# Minibinder mutations at a type II secretion protein E interface

A leucine on a β-strand, ringed by hydrophobic side chains of the starting binder, marked the site on the target, a bacterial type II secretion system protein E domain-containing protein. All structures were predicted, and every judgment of binding was computed from them rather than measured.

Target sequence: MVGEIRDLETAEIAVQASLTGHLVLSTLHTNTAIGAVTRLQDMGVEPFLLSSSLLAVMAQRLVRLLCLECREPYQPGDAERERLGLTDENVQLYRARGCEHCNMTGYRGRTGIYELIEIGEALREAIHDGQGEQSLFRLAREQSPGIDADGRRRIISGETSLEEVLRVTAVN

Starting 74-residue minibinder: HLPVEFFIDLEGFDRETGHMDDLILYIPALVAGSESLLNDEIIEAVVEFVEELLRENGATDFDTSGLDEFLRSR

Predicted complex (target, then binder):
Amino acid sequence: MVGEIRDLETAEIAVQASLTGHLVLSTLHTNTAIGAVTRLQDMGVEPFLLSSSLLAVMAQRLVRLLCLECREPYQPGDAERERLGLTDENVQLYRARGCEHCNMTGYRGRTGIYELIEIGEALREAIHDGQGEQSLFRLAREQSPGIDADGRRRIISGETSLEEVLRVTAVN
Amino acid sequence: HLPVEFFIDLEGFDRETGHMDDLILYIPALVAGSESLLNDEIIEAVVEFVEELLRENGATDFDTSGLDEFLRSR
Repeated sequence: MVGEIRDLETAEIAVQASLTGHLVLSTLHTNTAIGAVTRLQDMGVEPFLLSSSLLAVMAQRLVRLLCLECREPYQPGDAERERLGLTDENVQLYRARGCEHCNMTGYRGRTGIYELIEIGEALREAIHDGQGEQSLFRLAREQSPGIDADGRRRIISGETSLEEVLRVTAVN
Repeated sequence: HLPVEFFIDLEGFDRETGHMDDLILYIPALVAGSESLLNDEIIEAVVEFVEELLRENGATDFDTSGLDEFLRSR
């Protein structure tokens, strides 16, 4: 069992376990899913070892779920439509209101929103070559949606609010 | 059947509120061929890991069904 990866020794143990055919599930403290790759490189993991062993990285952010008893339907404004890429004029979103069932917060319970980056051929080659975070980020976004796409899905379904997704996806 | 190695500690997790601002799973495995890495067995392992991690850190109002849907719908 490998604890949180904080230094090169722990990172190398995780790599060695993966190279012997184990599925390794581990955590890192980074701002983005693809930033995990750069973090491991910065810790000193050789690019070849990283490109040979890394299968995927996934980010999770927790958002509150709208209270189904009191969530308020509304029509999004132009700025919200642009941010969410909405082209249908008849789209309806929801926002928090507050009632006794949610202790006046407007929310009950939490769920995650996710981003998954599978390390395919293009990313593996870029990692092997030691390409920087901006290059890796560009490649990742070309192949898979970011965490904001999963947040958008939850907003449109009425499960959470735009405010919640912005709260957890805003840098700092 | 994959042997699973796993792990537990999260720096960003707030035990009192159950907040995790940035959970990054590092999923290294040696995969033969170019098949999708997220077969049913791997998905189950990831979901179980996240659920166990949240329980061990005191999160009680969390619904992980969205993670299973996310991994299977991609």

That leucine, target Leu25, met binder Phe6, Phe7, Ile27 and Phe49, while both binder strands formed backbone hydrogen bonds with the target. Each design mutated the current lead, the best binder up to that point, and was compared with it.

## The binder's strands and flanking loops

The first design changed Phe7 to His, Ile27 to Trp and Leu67 to Gln, and was disfavored by the calculation. On the first strand, Phe7 had rested against target Val2, Gly3, Leu25 and Ser26, of which histidine kept only Gly3. The loop tryptophan lost Ile27's backbone bonds to target Leu55 and Ala56, and Gln67, in the second helix, lost target Met58. The pose shifted, possibly through poorer nonpolar packing, though no mutation was isolated.

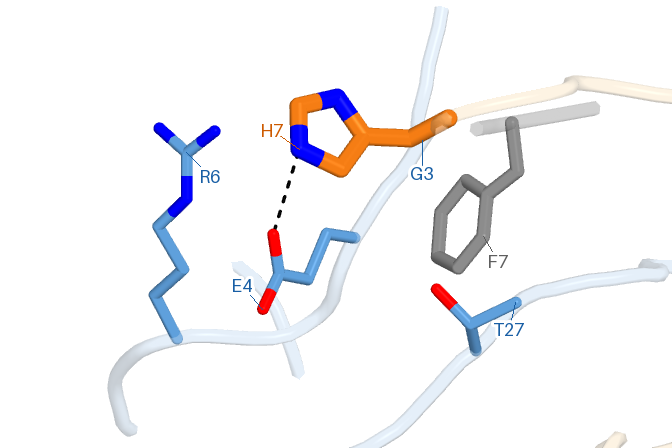
Phe7 to His near target Gly3, Glu4 and Thr27, with the old binder laid onto the new pose (old side chain gray, new orange, target residues blue). The close-ups each come from a single predicted structure, whose polar contacts are dashed; only those that persist from model to model count as bonds in the text.

Mutating Ile24 to Glu, on the second strand, gave a poorer predicted binder. Isoleucine had bonded to the backbone of target Leu28 and nestled among Leu28, Ala33 and Ala59. Glutamate kept Ala59 and hydrogen-bonded to target Thr30, but the pose moved and backbone pairing with target Leu23 was lost. A charge probably suited this nonpolar patch badly.

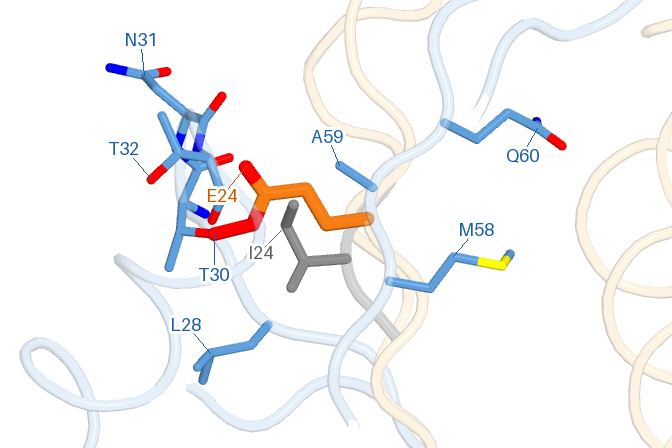
Ile24 to Glu beside target Leu28, Thr30 and Ala59.

Together, Phe7 to Asn, Gly12 to Thr and Leu25 to Val left predicted binding about the same. Asn7 gave up the ring's packing and made a backbone bond to target Glu4, while loop residue 12 stayed peripheral. Binder residue 25 switched its backbone pairing from target Met58 to Leu55 and Ala56. The rearranged contacts may have offset the losses, and the starting design remained the current lead.

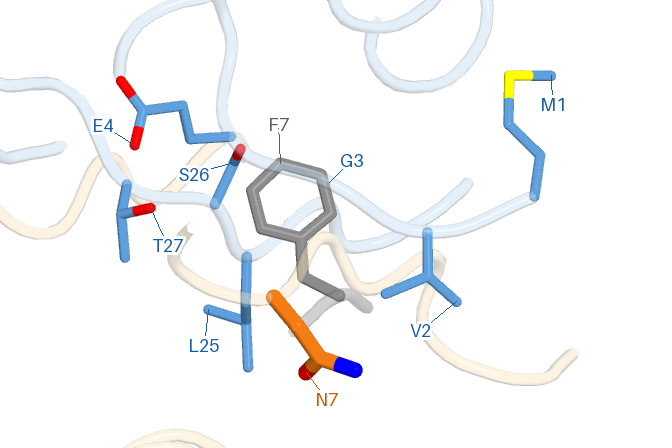
Phe7 to Asn with target Val2, Gly3, Glu4 and Leu25.

A design combining Leu10 to Pro, Asp21 to Ile and Asp22 to Ile was strongly favored by the calculation and became the current lead. Both aspartates had only grazed the target, and Pro10, in a loop, made no lasting contact. Ile21 now paired with the backbone of target Leu28 and lay against Thr32, Ala33 and Ala59, while Ile22 paired with and leaned on target Met58.

Binder residues 24 and 25 had previously filled these roles, so the second strand had evidently slid in register. Isoleucine favors strands and is easier to bury than aspartate, a plausible explanation, although the mutations were not tested separately.

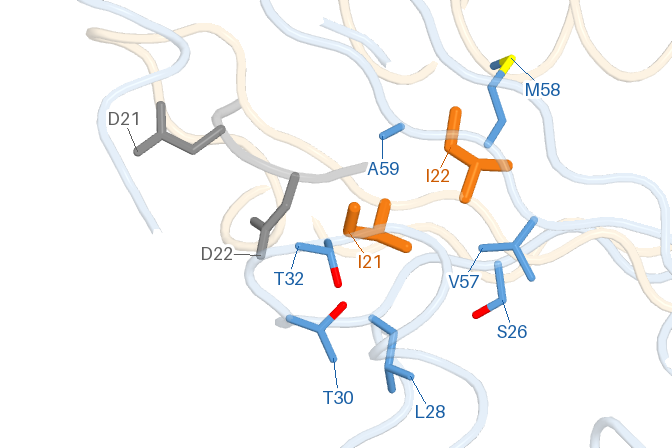
Asp21 to Ile and Asp22 to Ile near target Leu28, Met58 and Ala59, with the old binder laid onto the new pose.

## The connecting loop and the second strand

Changing Gly12 to Gln made little difference to the prediction. Glycine had no consistent partner, whereas glutamine touched and hydrogen-bonded to target Thr27. Such a bond may barely repay the cost of displacing water, and the mutation was not kept.

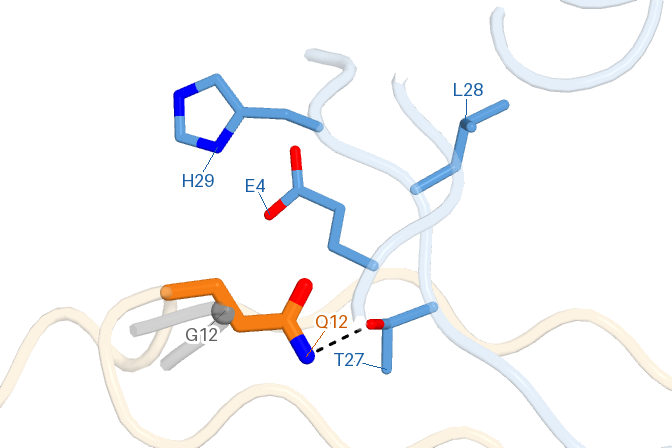
Gly12 to Gln near target Glu4, Thr27 and His29.

With Arg15 to Pro, His19 to Tyr and Ile22 to Val, the design was about as likely to bind, by the model, as the current lead. Pro15 preserved a backbone hydrogen bond to target Arg110, and Tyr19 still engaged target Thr30 and Arg61. Valine, β-branched like isoleucine, held the same contacts with target Met58. The replacements apparently did much the same work, and none was retained.

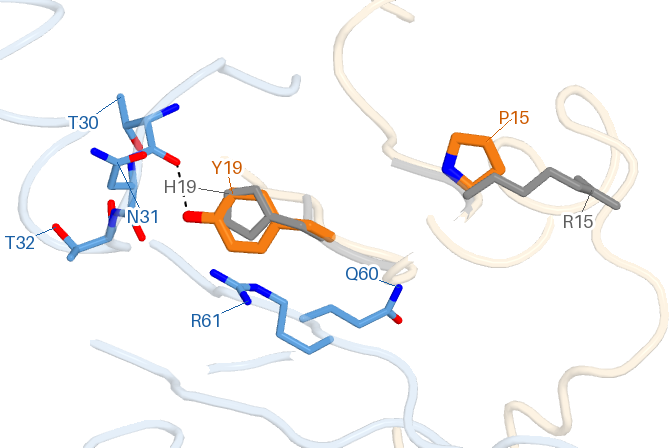
His19 to Tyr and Arg15 to Pro, shown with target Thr30, Asn31 and Arg61.

The single mutation Ile21 to Leu produced a better predicted binder and was carried forward. Leucine kept the backbone bond to target Leu28 and the packing with Ala33 and Ala59, exchanging Thr32 for side-chain contact with Leu28 and Ala36. Branching farther from the backbone may have let it fill this patch more fully.

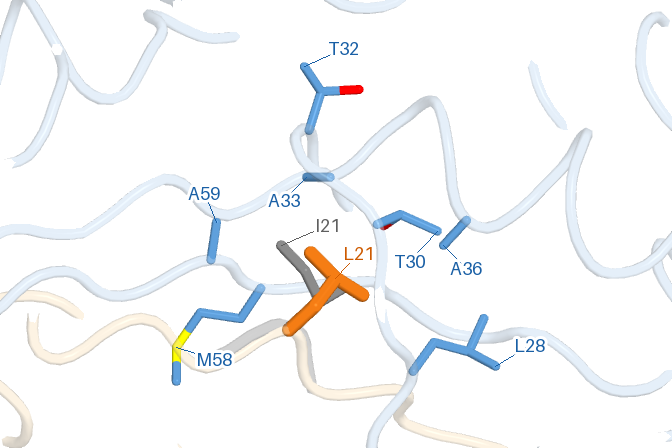
Ile21 to Leu among target Leu28, Ala33, Ala36 and Ala59.

Next, Leu21 to Ile, Ile27 to Asp and Leu53 to Val were jointly expected to help, and this design became the current lead. Ile21 resumed its earlier contacts. Loop residue 27, which had rested on target Leu19, now only brushed Ser18, Leu19 and Ser52, while Val53, in the first helix, settled against target Thr27. Binder Phe7 also gained target Gly3 and Ile5 but lost Ile13. Since leucine alone had been preferred at position 21, the gain presumably came from one or both of the other mutations, or from the combination.

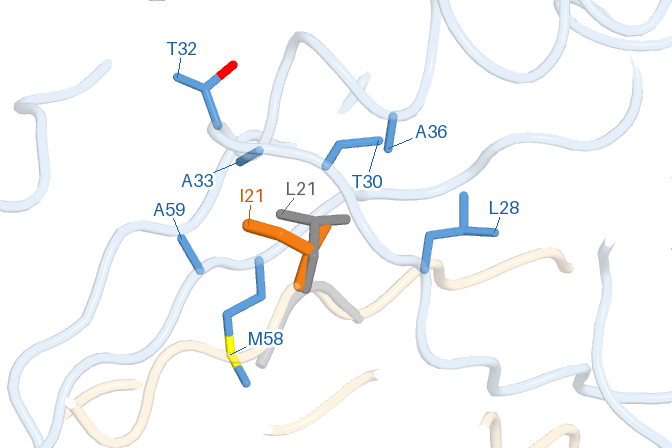
Leu21 to Ile among target Leu28, Thr32, Ala33 and Ala59.

## The strand faces and surrounding helices

Changing Val4 to Ala, Phe7 to Tyr and Asp61 to Glu was neither favored nor disfavored. On the first strand, Ala4 kept target Leu23 but lost Leu25, and tyrosine occupied the same pocket as phenylalanine, lined by target Ile5, Ala14 and Val24. Glu61 lost a loop salt bridge to target Arg110, suggesting that this pairing was dispensable. The current lead stood.

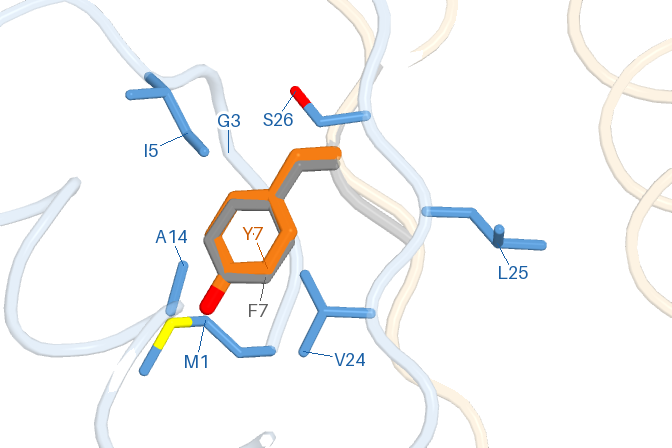
Phe7 to Tyr with target Ile5, Ala14, Val24 and Ser26.

Gly66 to Ser, in the second helix, left the modelled binding essentially unchanged and was set aside. Where glycine had scarcely reached the target, serine hydrogen-bonded to target Tyr114 and the Gly112 backbone. Losses elsewhere, including binder Val53 against target Thr27, may have cancelled any benefit.

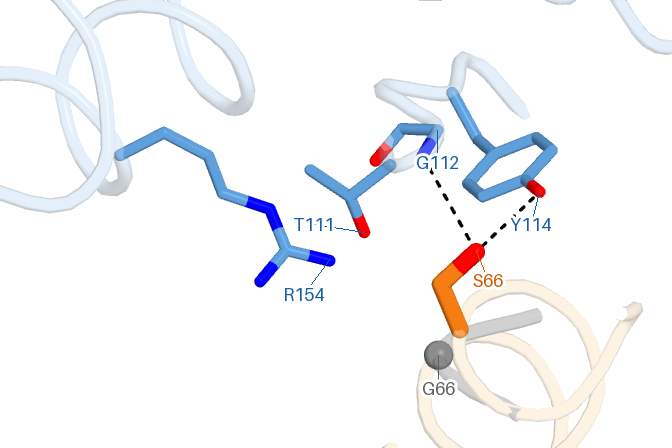
Gly66 to Ser beside target Gly112, Tyr114 and Arg154.

Combining Phe7 to Tyr, Met20 to Ile and Leu23 to Met yielded a comparable predicted binder, which was not adopted. All three positions kept their backbone pairing. On the second strand, Ile20 lost packing with target Thr27 and Met23 with target Ser26, but Met23 still reached target Leu28, Leu40 and Leu54. Preserving hydrophobic bulk appeared to be sufficient.

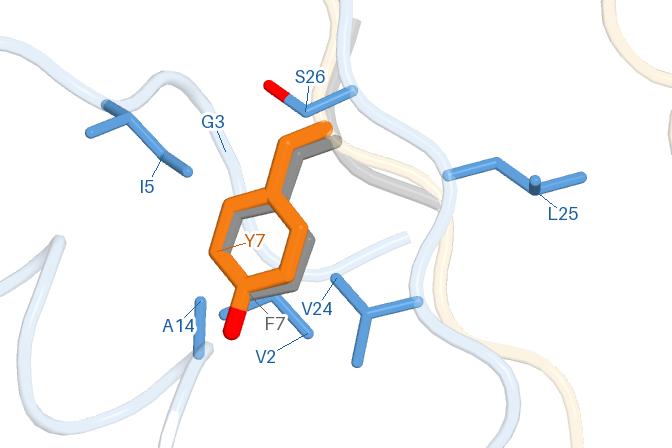
Phe7 to Tyr near target Val2, Ile5, Ala14 and Val24.

The design carrying Gly12 to Leu, Leu25 to Ala and Asp63 to Gln was less likely to bind, by the model. Binder Leu25 had filled a hollow formed by target Ala14, Val15, Val24, Ser53 and Leu54, whereas alanine retained only the backbone bond to Val24. In the loops, Leu12 gained contact with target Leu28 and His29, and Gln63 with target Arg110 and Thr111. The emptied hollow was therefore the likeliest cause, though it was not isolated.

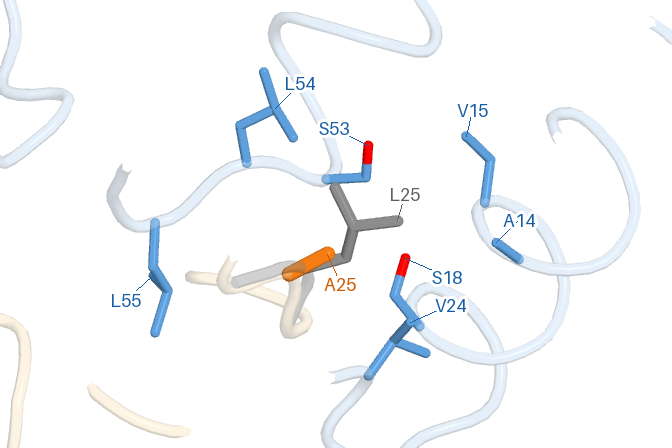
Binder Leu25 to Ala facing target Ala14, Val15, Val24 and Leu54.

Mutating Phe70 to Asp was expected neither to help nor to hurt, and phenylalanine stayed. From the second helix, its ring had covered target Tyr114, Glu115, Leu116 and Asp150. Aspartate formed a salt bridge with target Arg153 but sat near the like charge of Asp150. That bridge, with new packing of binder Leu71 against target Met58, may have compensated for the missing ring.

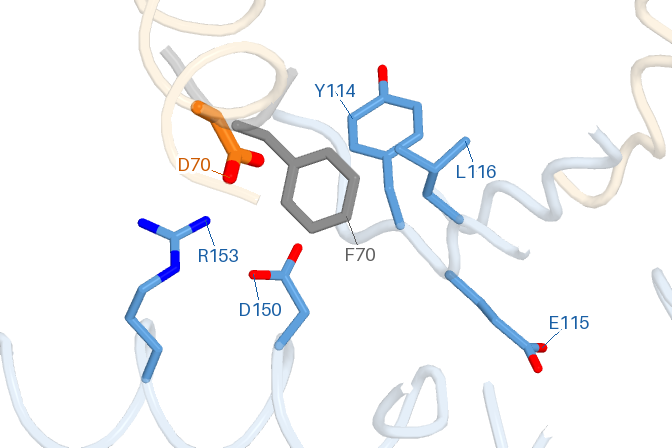
Phe70 to Asp near target Tyr114, Leu116, Asp150 and Arg153.

Thr17 to Tyr, Ile24 to Leu and Val31 to Tyr were collectively disfavored by the calculation. Tyr17 kept its loop contacts with target Leu62 and Val168, Leu24 kept target Leu25, Leu55 and Ala56, and Tyr31 added loop packing against target Leu55. Some contacts appeared elsewhere and others vanished, including the bond from binder Ser36 to target Glu118. These changes did not clearly explain the result.

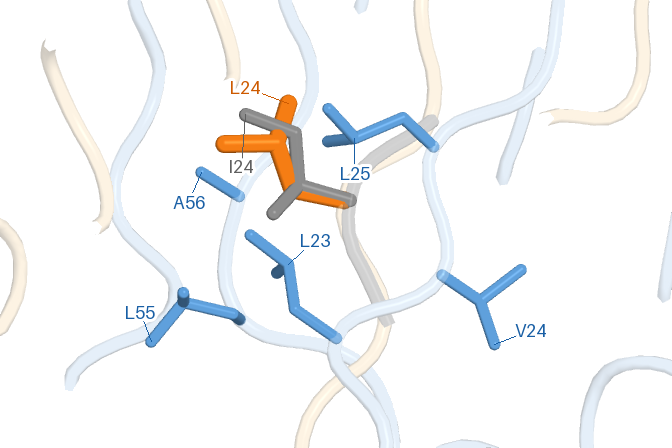
Ile24 to Leu beside target Leu25, Leu55 and Ala56.

With Phe7 to Tyr, Leu37 to Val and Phe49 to Tyr, predicted binding stayed level with the current lead. Tyr7 remained in its pocket, and the shorter Val37, in a loop, held target Leu55 and Glu118 but lost Ile119. In the first helix, Tyr49 still lay across target Leu25, Ser26 and Thr27, adding a hydrogen bond to the Thr27 backbone. These conservative mutations seemed to preserve the main packing.

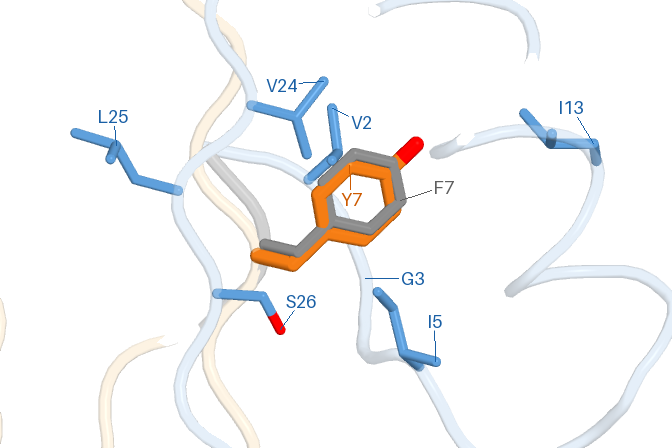
Phe7 to Tyr with target Val2, Ile5, Ile13 and Val24.

## What the target asked of a binder

The best design overall came from the Leu21 to Ile, Ile27 to Asp and Leu53 to Val combination. It differed from the start by Pro10, Ile21, Ile22, Asp27 and Val53, and was a far better predicted binder, with a confidently modelled interface.

Final sequence: HLPVEFFIDPEGFDRETGHMIILILYDPALVAGSESLLNDEIIEAVVEFVEEVLRENGATDFDTSGLDEFLRSR

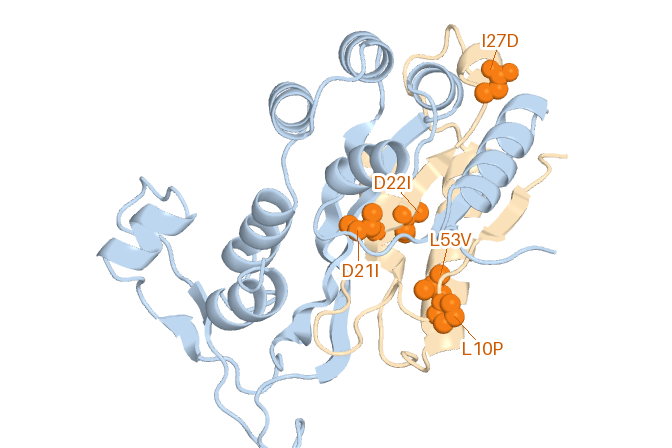
The whole final complex, with the target pale blue, the binder pale orange and side chains that differ from the start as orange spheres.

The predictions favored backbone pairing reinforced by hydrophobic side chains. Binder residues 20 to 25 carried the center of the interface, bonding alternately to the target segments spanning Leu55 to Gln60 and Val24 to Leu28. Position 21 suited isoleucine or, in a direct comparison, leucine better still. Position 22 accepted isoleucine or valine, position 20 methionine or isoleucine, and position 23 leucine or methionine. Binder Ile24 and Leu25 were best retained, although the evidence in this register came from combined mutations. Alongside this strand, phenylalanine or tyrosine served at binder positions 7 and 49.

The calculations argued against acidic residues in the second strand and, less directly, against shrinking binder Leu25. Added hydrogen bonds at binder positions 12 and 66 brought no predicted gain, and position 70 tolerated the loss of its ring. The model's clearest preference was for a continuous nonpolar strand that filled the target's hydrophobic hollows.